# A minibinder on the helical face of a Crp/Fnr family regulator

The binder covers a largely helical surface of a Crp/Fnr family transcriptional regulator from Litoreibacter, where hydrophobic side chains lie among charged and polar ones. It is 81 residues long and meets this surface mainly with the first two of its three helices. All structures and effects reported here come from computation, and none has been measured.

Target sequence: MNNSLRFPHLLKASLLNDLPDDKKVELIDLCSVRSFPKQEVVLAQGESTSGMFMVAHGTIEVSYMSEDGHKSIIYHAGEGDALGAIEAIADRPCAATCVAFPNTTVLFCATPLLFEQLKSPVMIRNLAVIFHDMMTRDNMFKSVDQFYSVEQKICVYLHDMSSRNSKFTQSQSYLANVVGCSRQTVNRELGTLRDMNIIDISKGAIGVLDQDALARRIEDLDLSQSSRKN

Starting binder sequence: EETELERLFRFLKRLARQIRSRRGISRINLRYFIRFFKIALRVQAEDSGEADDIDFDELDLDFDDDDDDDDEEEFLRRLRR

Predicted structure:
Amino acid sequence: MNNSLRFPHLLKASLLNDLPDDKKVELIDLCSVRSFPKQEVVLAQGESTSGMFMVAHGTIEVSYMSEDGHKSIIYHAGEGDALGAIEAIADRPCAATCVAFPNTTVLFCATPLLFEQLKSPVMIRNLAVIFHDMMTRDNMFKSVDQFYSVEQKICVYLHDMSSRNSKFTQSQSYLANVVGCSRQTVNRELGTLRDMNIIDISKGAIGVLDQDALARRIEDLDLSQSSRKN
Amino acid sequence: EETELERLFRFLKRLARQIRSRRGISRINLRYFIRFFKIALRVQAEDSGEADDIDFDELDLDFDDDDDDDDEEEFLRRLRR
């Protein structure tokens, strides 16, 4: 079965923006399919890649390990997101570790096929935008990690995930580990957000109801911290 | 009239300058973007037959002075083959 028929939603991926429809289909159908029924490393920080991955279904965790051994989650890639393209093109080590969550399916675009796409000015622009957005997230991550409170980090993390995924399905213990706090602290902040009608929590999944309210809470928490320091 | 290659060059140059002017940008991420930029333009120029028209000196992004680029230039040369 052709990939474009299996995963028709990928034709709307931002990587393919403004390409002719027949070129979108052609690229998607030329990719190979890789399935991850269990959690598995897809790209490892410091190692090379032989191509680009596009999430067809499921979620990929993107994380960075600092020199002191501290793991920080940068974001979660969802359906239509592309990973590893810049590293494959630049022939440079992966800047982050990408882990597929259980039941994740990706399309794999080998480096030679990816280089054929560089003949399209549209594809070059799309890749440049994707890389620019990734660098913007990396800059925000460093600022958030250094200067934000635990409560702010929880909000930033949920806001960023909701922009690319509809739901957070990992445990509260996982979120606590990512943010660097107790499970009790995560539970308290999630309770606050639920009571404010900003998020919904059901059957182990967190859905963001109001992204703008998350952004406002980050700012409000910053002002509250400034008031305490006075 | 501006060609597609010229529009792409202007777009990438603007993006690179925006990235360069921002505080806190990882040096590694900036290097990867510039390397991607050079490779993408070279491939596009060779495909269009306009390779000699690209003025890489005009790109002059000034963050390569500290790099040991012998391996990088050799890599770019291999990609043209």
């Amino acid at each position: 079965m052709n990939n474009s028929l299996r995963f028709p939603h990928l034709l709307k991926a931002s990587l393919l923006n403004d390409l002719p429809d027949d070129k979108k289909v052609e690229l998607i159908d030329l990719c190979s399919v890789r399935s991850f029924p269990k959690q598995e490393v897809v790209l490892a920080q410091g190692e090379s890649t032989s191509g680009m991955f596009m999430v067809a279904h499921g979620t990929i965790e993107v994380s960075y390990m600092s020199e002191d051994g501290h793991k920080s989650i940068i974001y979660h890639a969802g359906e239509g997101d592309a990973l590893g393209a810049i590293e494959a093109i630049a022939d440079r080590p992966c800047a982050a570790t990408c882990v597929a969550f259980p039941n994740t399916t990706v399309l794999f675009c080998a480096t030679p096929l990816l280089f054929e796409q560089l003949k399209s000015p549209v594809m070059i622009r799309n890749l440049a935008v994707i890389f620019h957005d990734m660098m913007t997230r990396d800059n925000m991550f460093k600022s958030v990690d250094q200067f934000y409170s635990v409560e702010q980090k929880i909000c930033v993390y949920l806001h960023d995930m909701s922009s690319r995924n509809s739901k957070f399905t990992q445990s509260q213990s996982y979120l606590a580990n990512v943010v660097g706090c107790s499970r009790q602290t995560v539970n308290r902040e999630l309770g606050t957000l639920r009571d404010m009608n900003i998020i919904d929590i059901s059957k182990g999944a967190i859905g963001v109801l109001d992204q703008d309210a998350l952004a406002r809470r980050i700012e409000d928490l910053d002002l509250s911290q400034s008031s305490r320091k006075n | 009239e501006e060609t597609e290659l010229e529009r792409l060059f202007r777009f990438l140059k603007r993006l690179a300058r925006q990235i360069r002017s921002r505080r806190g940008i990882s040096r590694i991420n900036l290097r990867y973007f510039i390397r991607f930029f050079k490779i993408a333009l070279r491939v596009q120029a060779e495909d269009s037959g306009e390779a000699d028209d690209i003025d890489f000196d005009e790109l002059d992004l000034d963050f390569d002075d500290d790099d040991d680029d012998d391996d990088e230039e050799e890599f770019l040369r291999r990609l043209r083959r």

Each mutant is built on, and compared with, the working design, meaning the best binder up to that point. Substitutions always refer to the binder.

## The paired helices

With Ile39→Val, the binder is predicted to bind just like the working design, which stays in place. Both side chains pack from the second helix against target Ile89 and Phe115, so the extra carbon of isoleucine appears dispensable.

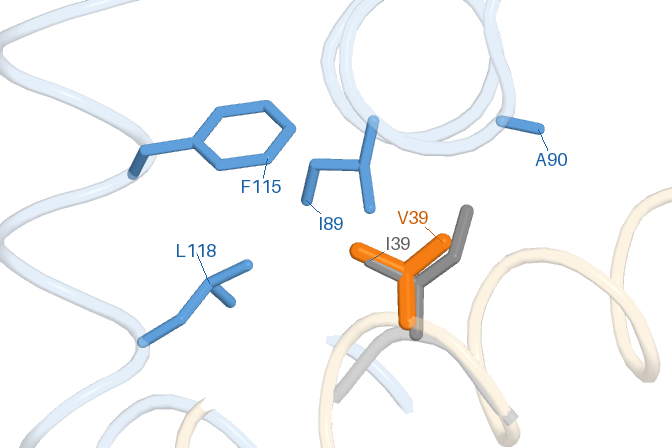
Ile39→Val beside target Ile89 and Phe115, with the old side chain gray, the new one orange and target residues blue. In every panel, a dashed line is a polar contact in that particular model; the text goes by what most predictions agree on, which may be fewer bonds.

Under Leu8→Lys + Ile19→Ala, predicted binding is far worse, and the pair is dropped. In the first helix, Leu8 rests on target Pro121 and Ile124, and Ile19 on target His132 and Met135. The mutant cannot be placed reliably. Either a charge on a nonpolar patch or the loss of bulk could be responsible.

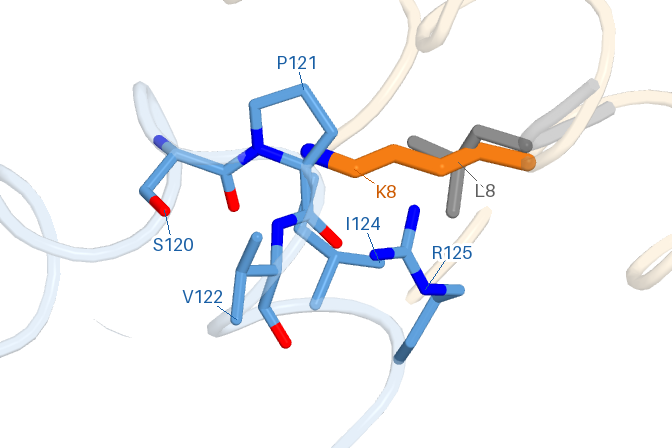
Leu8→Lys, overlaid on the earlier pose, near target Pro121, Ile124 and Arg125.

For Phe33→His, predicted affinity is severely compromised. Phe33, in the second helix, lies against target Ala128, Phe131 and Met135, whereas the histidine mutant has no dependable bound arrangement. The smaller, polar ring probably suits this hydrophobic site poorly, and Phe33 stays.

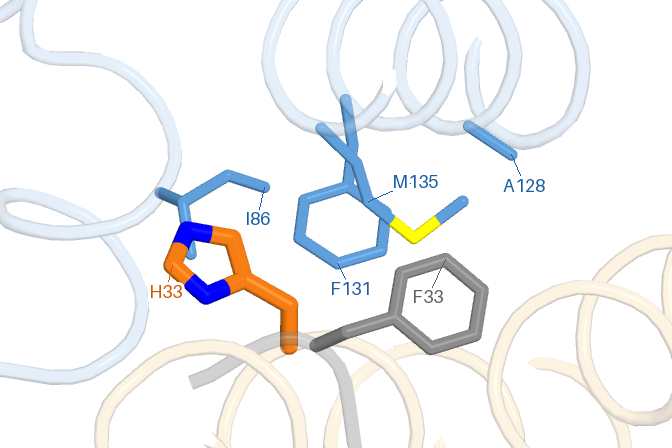
Phe33→His with target Ala128, Phe131 and Met135.

Tyr32→Trp + Phe33→Leu is expected to bind much more loosely and is set aside. Tyr32 packs on target Ile86, Glu87, Arg92 and Pro93 and hydrogen-bonds to the Pro93 backbone. The mutant's position is uncertain, and the effect of enlarging one ring cannot be separated from that of removing its neighbour.

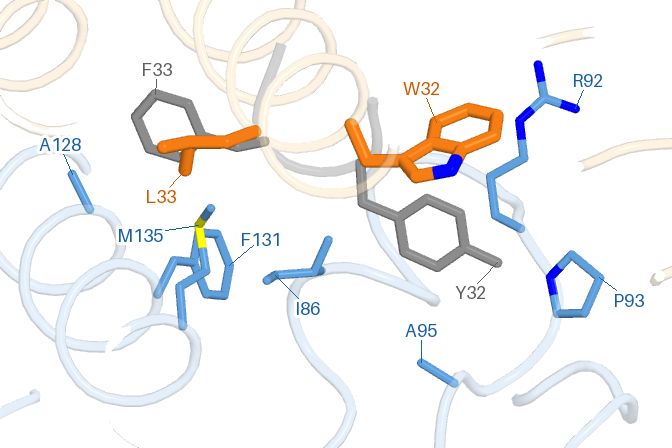
Tyr32→Trp + Phe33→Leu among target Ile86, Arg92, Pro93 and Phe131.

## Along the second helix and its flanks

Swapping in Arg35→Lys + Gln44→Met leaves a weaker predicted binder, which is not kept. Lysine still touches target Ala90 and remains near the like charge of target Arg92, but lacks arginine's hydrogen bond to the Ala90 backbone and its packing on Arg92. Methionine keeps glutamine's contacts with target Pro121 and Ile124. Elsewhere, binder Leu12 and Phe33 lose some packing, while binder Asp68 gains a salt bridge to Arg92. The missing hydrogen bond is a plausible cause, though neither substitution is isolated.

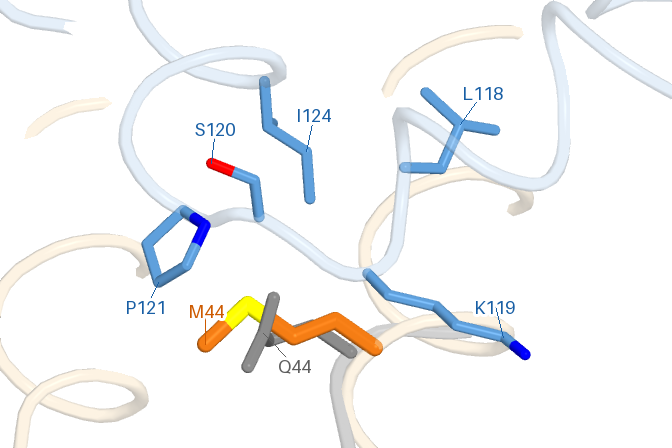
Gln44→Met near target Lys119, Pro121 and Ile124.

With Arg22→Leu + Phe36→Tyr, the binder ends up far weaker in the prediction, and both are discarded. Arg22, in a loop, hydrogen-bonds to target Thr136, which a leucine side chain cannot do. Phe36 sits among target Ile86, Ile89, Leu127 and Ala128, where a hydroxyl would probably be costly to bury. No reliable complex emerges to distinguish these explanations.

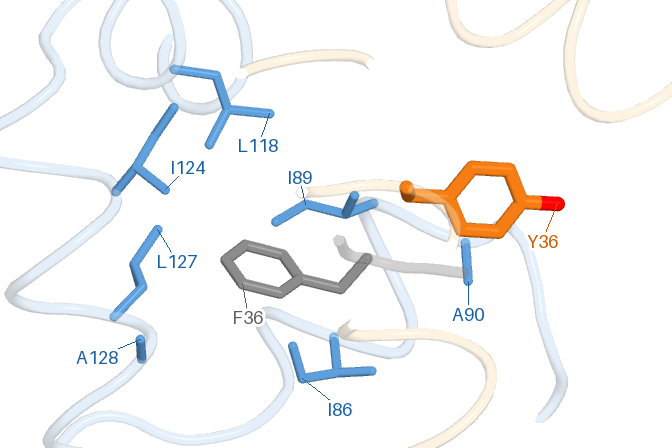
Phe36→Tyr among target Ile86, Ile89, Leu127 and Ala128.

Under Asp47→Ser, modelled binding is essentially unaffected, and Asp47 stays. Both residues touch target Lys119, suggesting that a negative charge adds little here despite the nearby lysine.

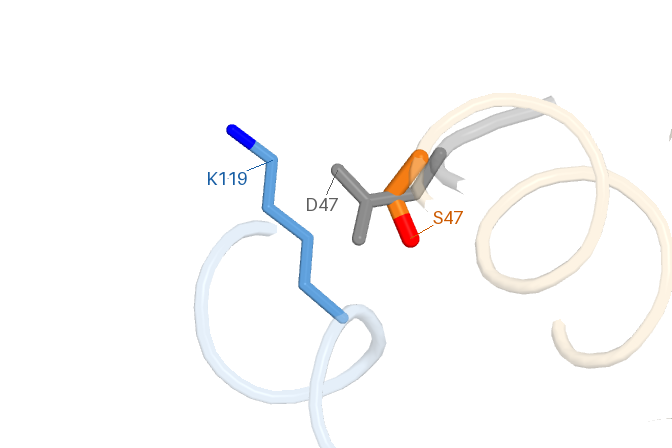
Asp47→Ser beside target Lys119.

For Leu79→Lys, predicted affinity is about unaltered, and the working design stands. Leu79, in the third helix, packs on target Phe115, while lysine only grazes target Glu67. The leucine contact therefore seems to contribute little.

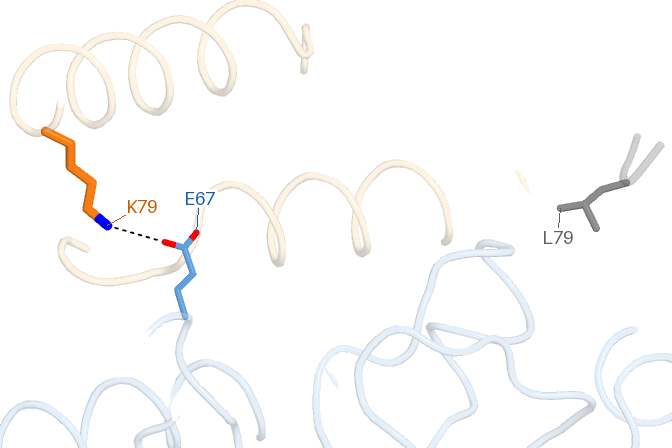
Leu79→Lys near target Glu67, with the old binder overlaid on the new pose.

Phe36→Trp is expected to bind much more loosely and is rejected. Phenylalanine's packing on target Ile86, Ile89, Leu127 and Ala128 gives way to an unresolved binding arrangement. Tryptophan is also largely hydrophobic, so the pocket probably lacks room for a bigger ring, a reading consistent with the tyrosine-containing mutant.

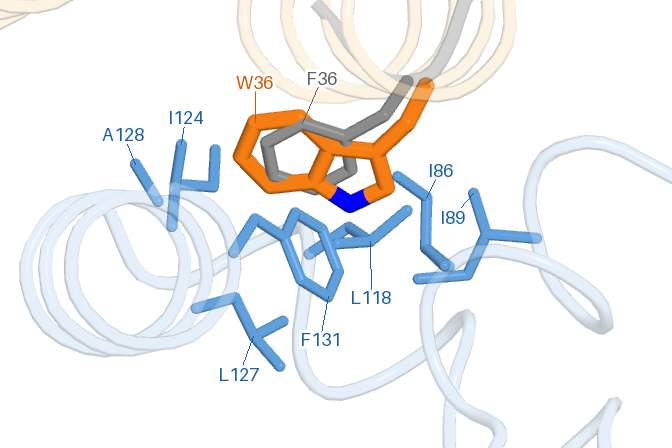
Phe36→Trp among target Ile86, Ile89, Leu127 and Ala128.

Swapping in Tyr32→Leu gives a stronger predicted binder, which becomes the working design. Leucine retains the packing on target Ile86, Glu87 and Arg92 but gives up Pro93, including the hydrogen bond. Binder Arg22 also loses its bond to target Thr136, so neither bond appears essential. A compact aliphatic side chain may fit better, although the contacts alone do not explain the gain.

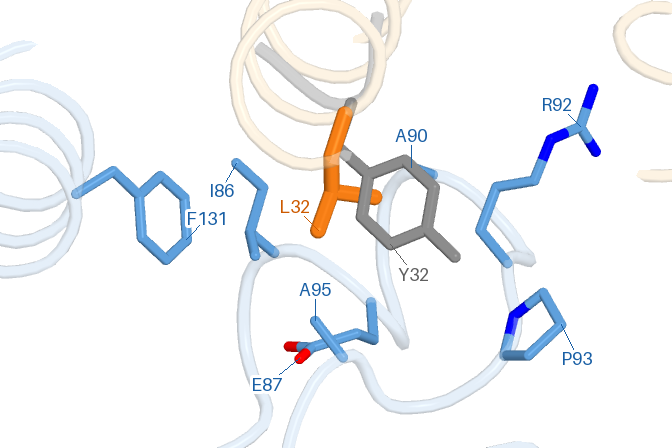
Tyr32→Leu beside target Ile86, Glu87, Arg92 and Pro93.

## The ends of the helices and the connecting loop

With Gln18→Glu + Gln44→Phe, the binder ends up stronger in the prediction, and both are carried forward. In the first helix, Gln18 only brushes target His132, whereas glutamate hydrogen-bonds to it. Gln44 now touches just target Pro121, while phenylalanine also reaches Lys119 and Ile124. The carboxylate is a good acceptor and the ring offers more nonpolar surface, so either could account for the gain.

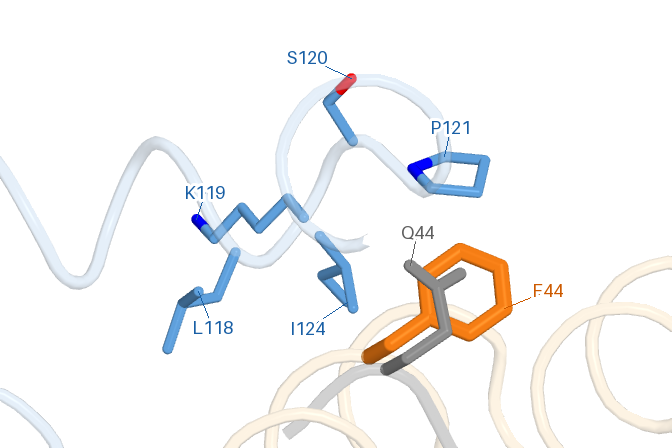
Gln44→Phe beside target Lys119, Pro121 and Ile124.

Under Ser21→Asn + Ile25→Val, predicted binding is better, and the pair joins the working design. Neither residue at position 21, in the first helix, contacts the target consistently. In the loop, valine packs on target Met135 as isoleucine does. These contacts leave the improvement unexplained.

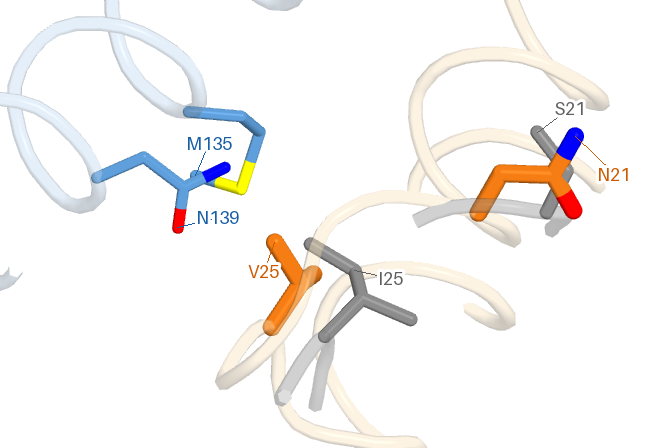
Ser21→Asn + Ile25→Val with target Met135 and Asn139.

## The first and third helices

For Asp71→Glu + Leu79→Phe, predicted affinity is about unaltered, and neither is adopted. By this stage, neither third-helix position holds a lasting target contact, before or after substitution. The binder shifts on the target with no apparent benefit.

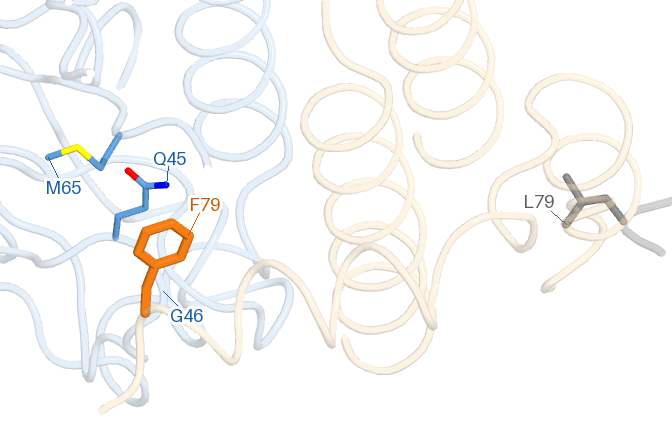
Leu79→Phe near target Gln45, Gly46 and Met65, with the old binder overlaid on the new pose.

Phe11→Glu + Phe75→Arg is predicted to be practically indistinguishable from the working design, which is retained. Phe11 packs on target Arg125 and Val129; glutamate loses Val129 but adds a salt bridge to Arg125, perhaps an even trade. Position 75 makes no persistent contact in either form.

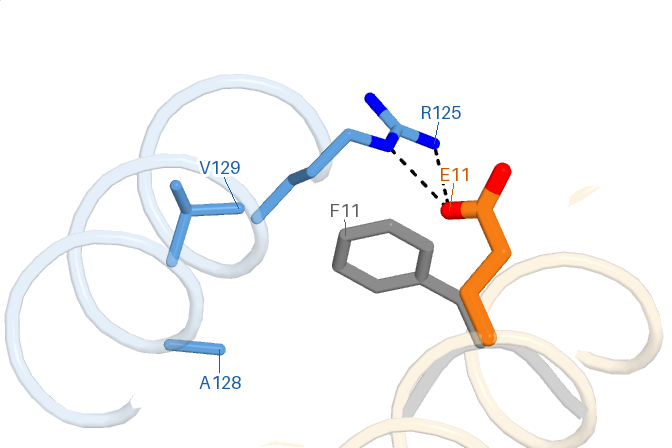
Phe11→Glu beside target Arg125, Ala128 and Val129.

## The hydrophobic face of the helix pair

Swapping in Ile19→Leu + Ile39→Val leaves an equally good predicted binder, and the working design is unchanged. Leu19 keeps isoleucine's contacts with target His132 and Met135 but loses Phe131, while Val39 again preserves those with target Ile89 and Phe115. Both sites seem to accept similar aliphatic residues. A new salt bridge from binder Glu73 to target Arg92 brings no evident net gain.

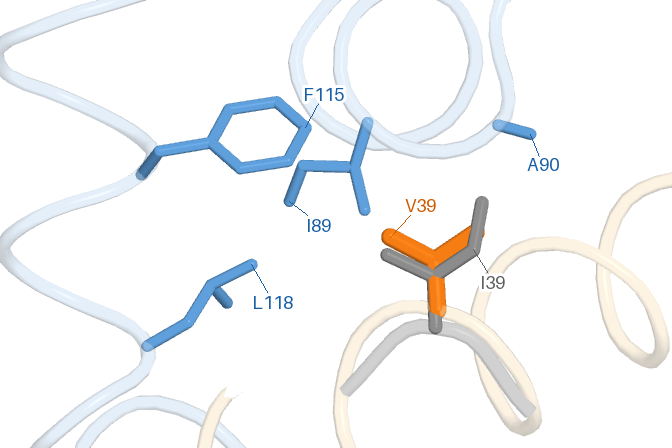
Ile39→Val beside target Ile89, Ala90 and Phe115.

With Phe33→Val, the binder ends up far weaker in the prediction, so Phe33 stays. Valine still touches target Phe131 but no longer reaches Ala128, and binder Leu12 and Leu15 lose contact with target Ile124 and Val129, respectively. Together with the histidine and leucine mutants, this suggests that the site needs a large, nonpolar ring.

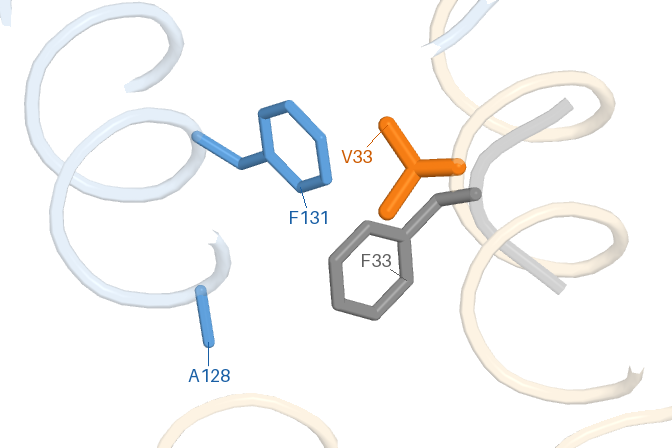
Phe33→Val with target Ala128 and Phe131.

Under Leu8→Lys + Phe44→Asp, predicted binding is far worse, and the pair is dropped. Leu8 and Phe44 both cover target Pro121 and Ile124, with Leu8 also touching Arg125. The mutant finds no credible placement. Charges probably suit this nonpolar patch poorly, and lysine may be repelled by Arg125, although neither substitution is tested alone.

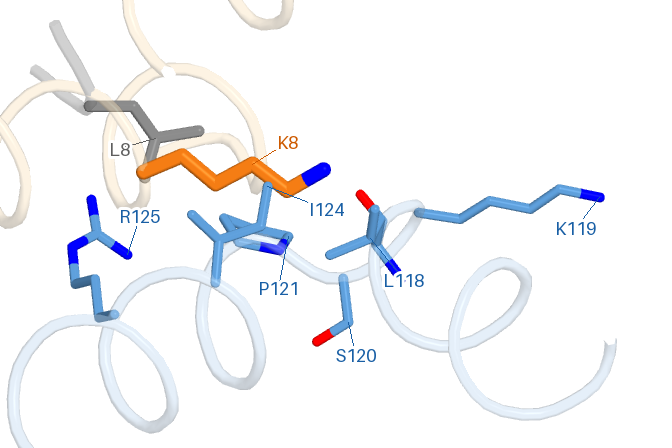
Leu8→Lys, overlaid on the earlier pose, near target Pro121, Ile124 and Arg125.

## The interface as a whole

The best design carries Gln18→Glu + Ser21→Asn + Ile25→Val + Tyr32→Leu + Gln44→Phe. It is predicted to bind far better than the starting binder, with a confidently modelled interface.

Final binder sequence: EETELERLFRFLKRLAREIRNRRGVSRINLRLFIRFFKIALRVFAEDSGEADDIDFDELDLDFDDDDDDDDEEEFLRRLRR

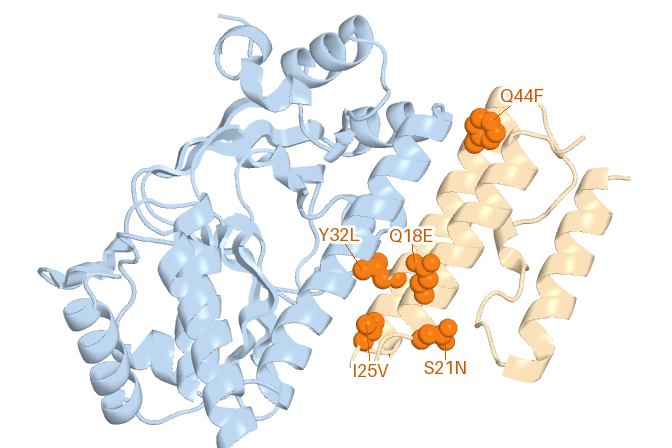
The final complex, with the target pale blue, the binder pale orange and side chains that differ from the start as orange spheres.

The predictions favor a closely fitted hydrophobic centre: binder Phe33 against target Ala128 and Phe131, and binder Phe36 among target Ile86, Ile89, Leu127 and Ala128. Around it, they favor leucine at binder position 32 and aliphatic residues at 19 and 39. On evidence from paired substitutions, they also favor Leu8 and Phe44 over target Pro121 and Ile124, Glu18 facing target His132, Arg35 at the target Ala90 backbone, and Asn21 with Val25. Binder positions 11 and 47 and the tested third-helix sites appear tolerant. The changes to avoid are a smaller or polar residue at 33, a larger ring at 36 and, probably, charges at 8 and 44.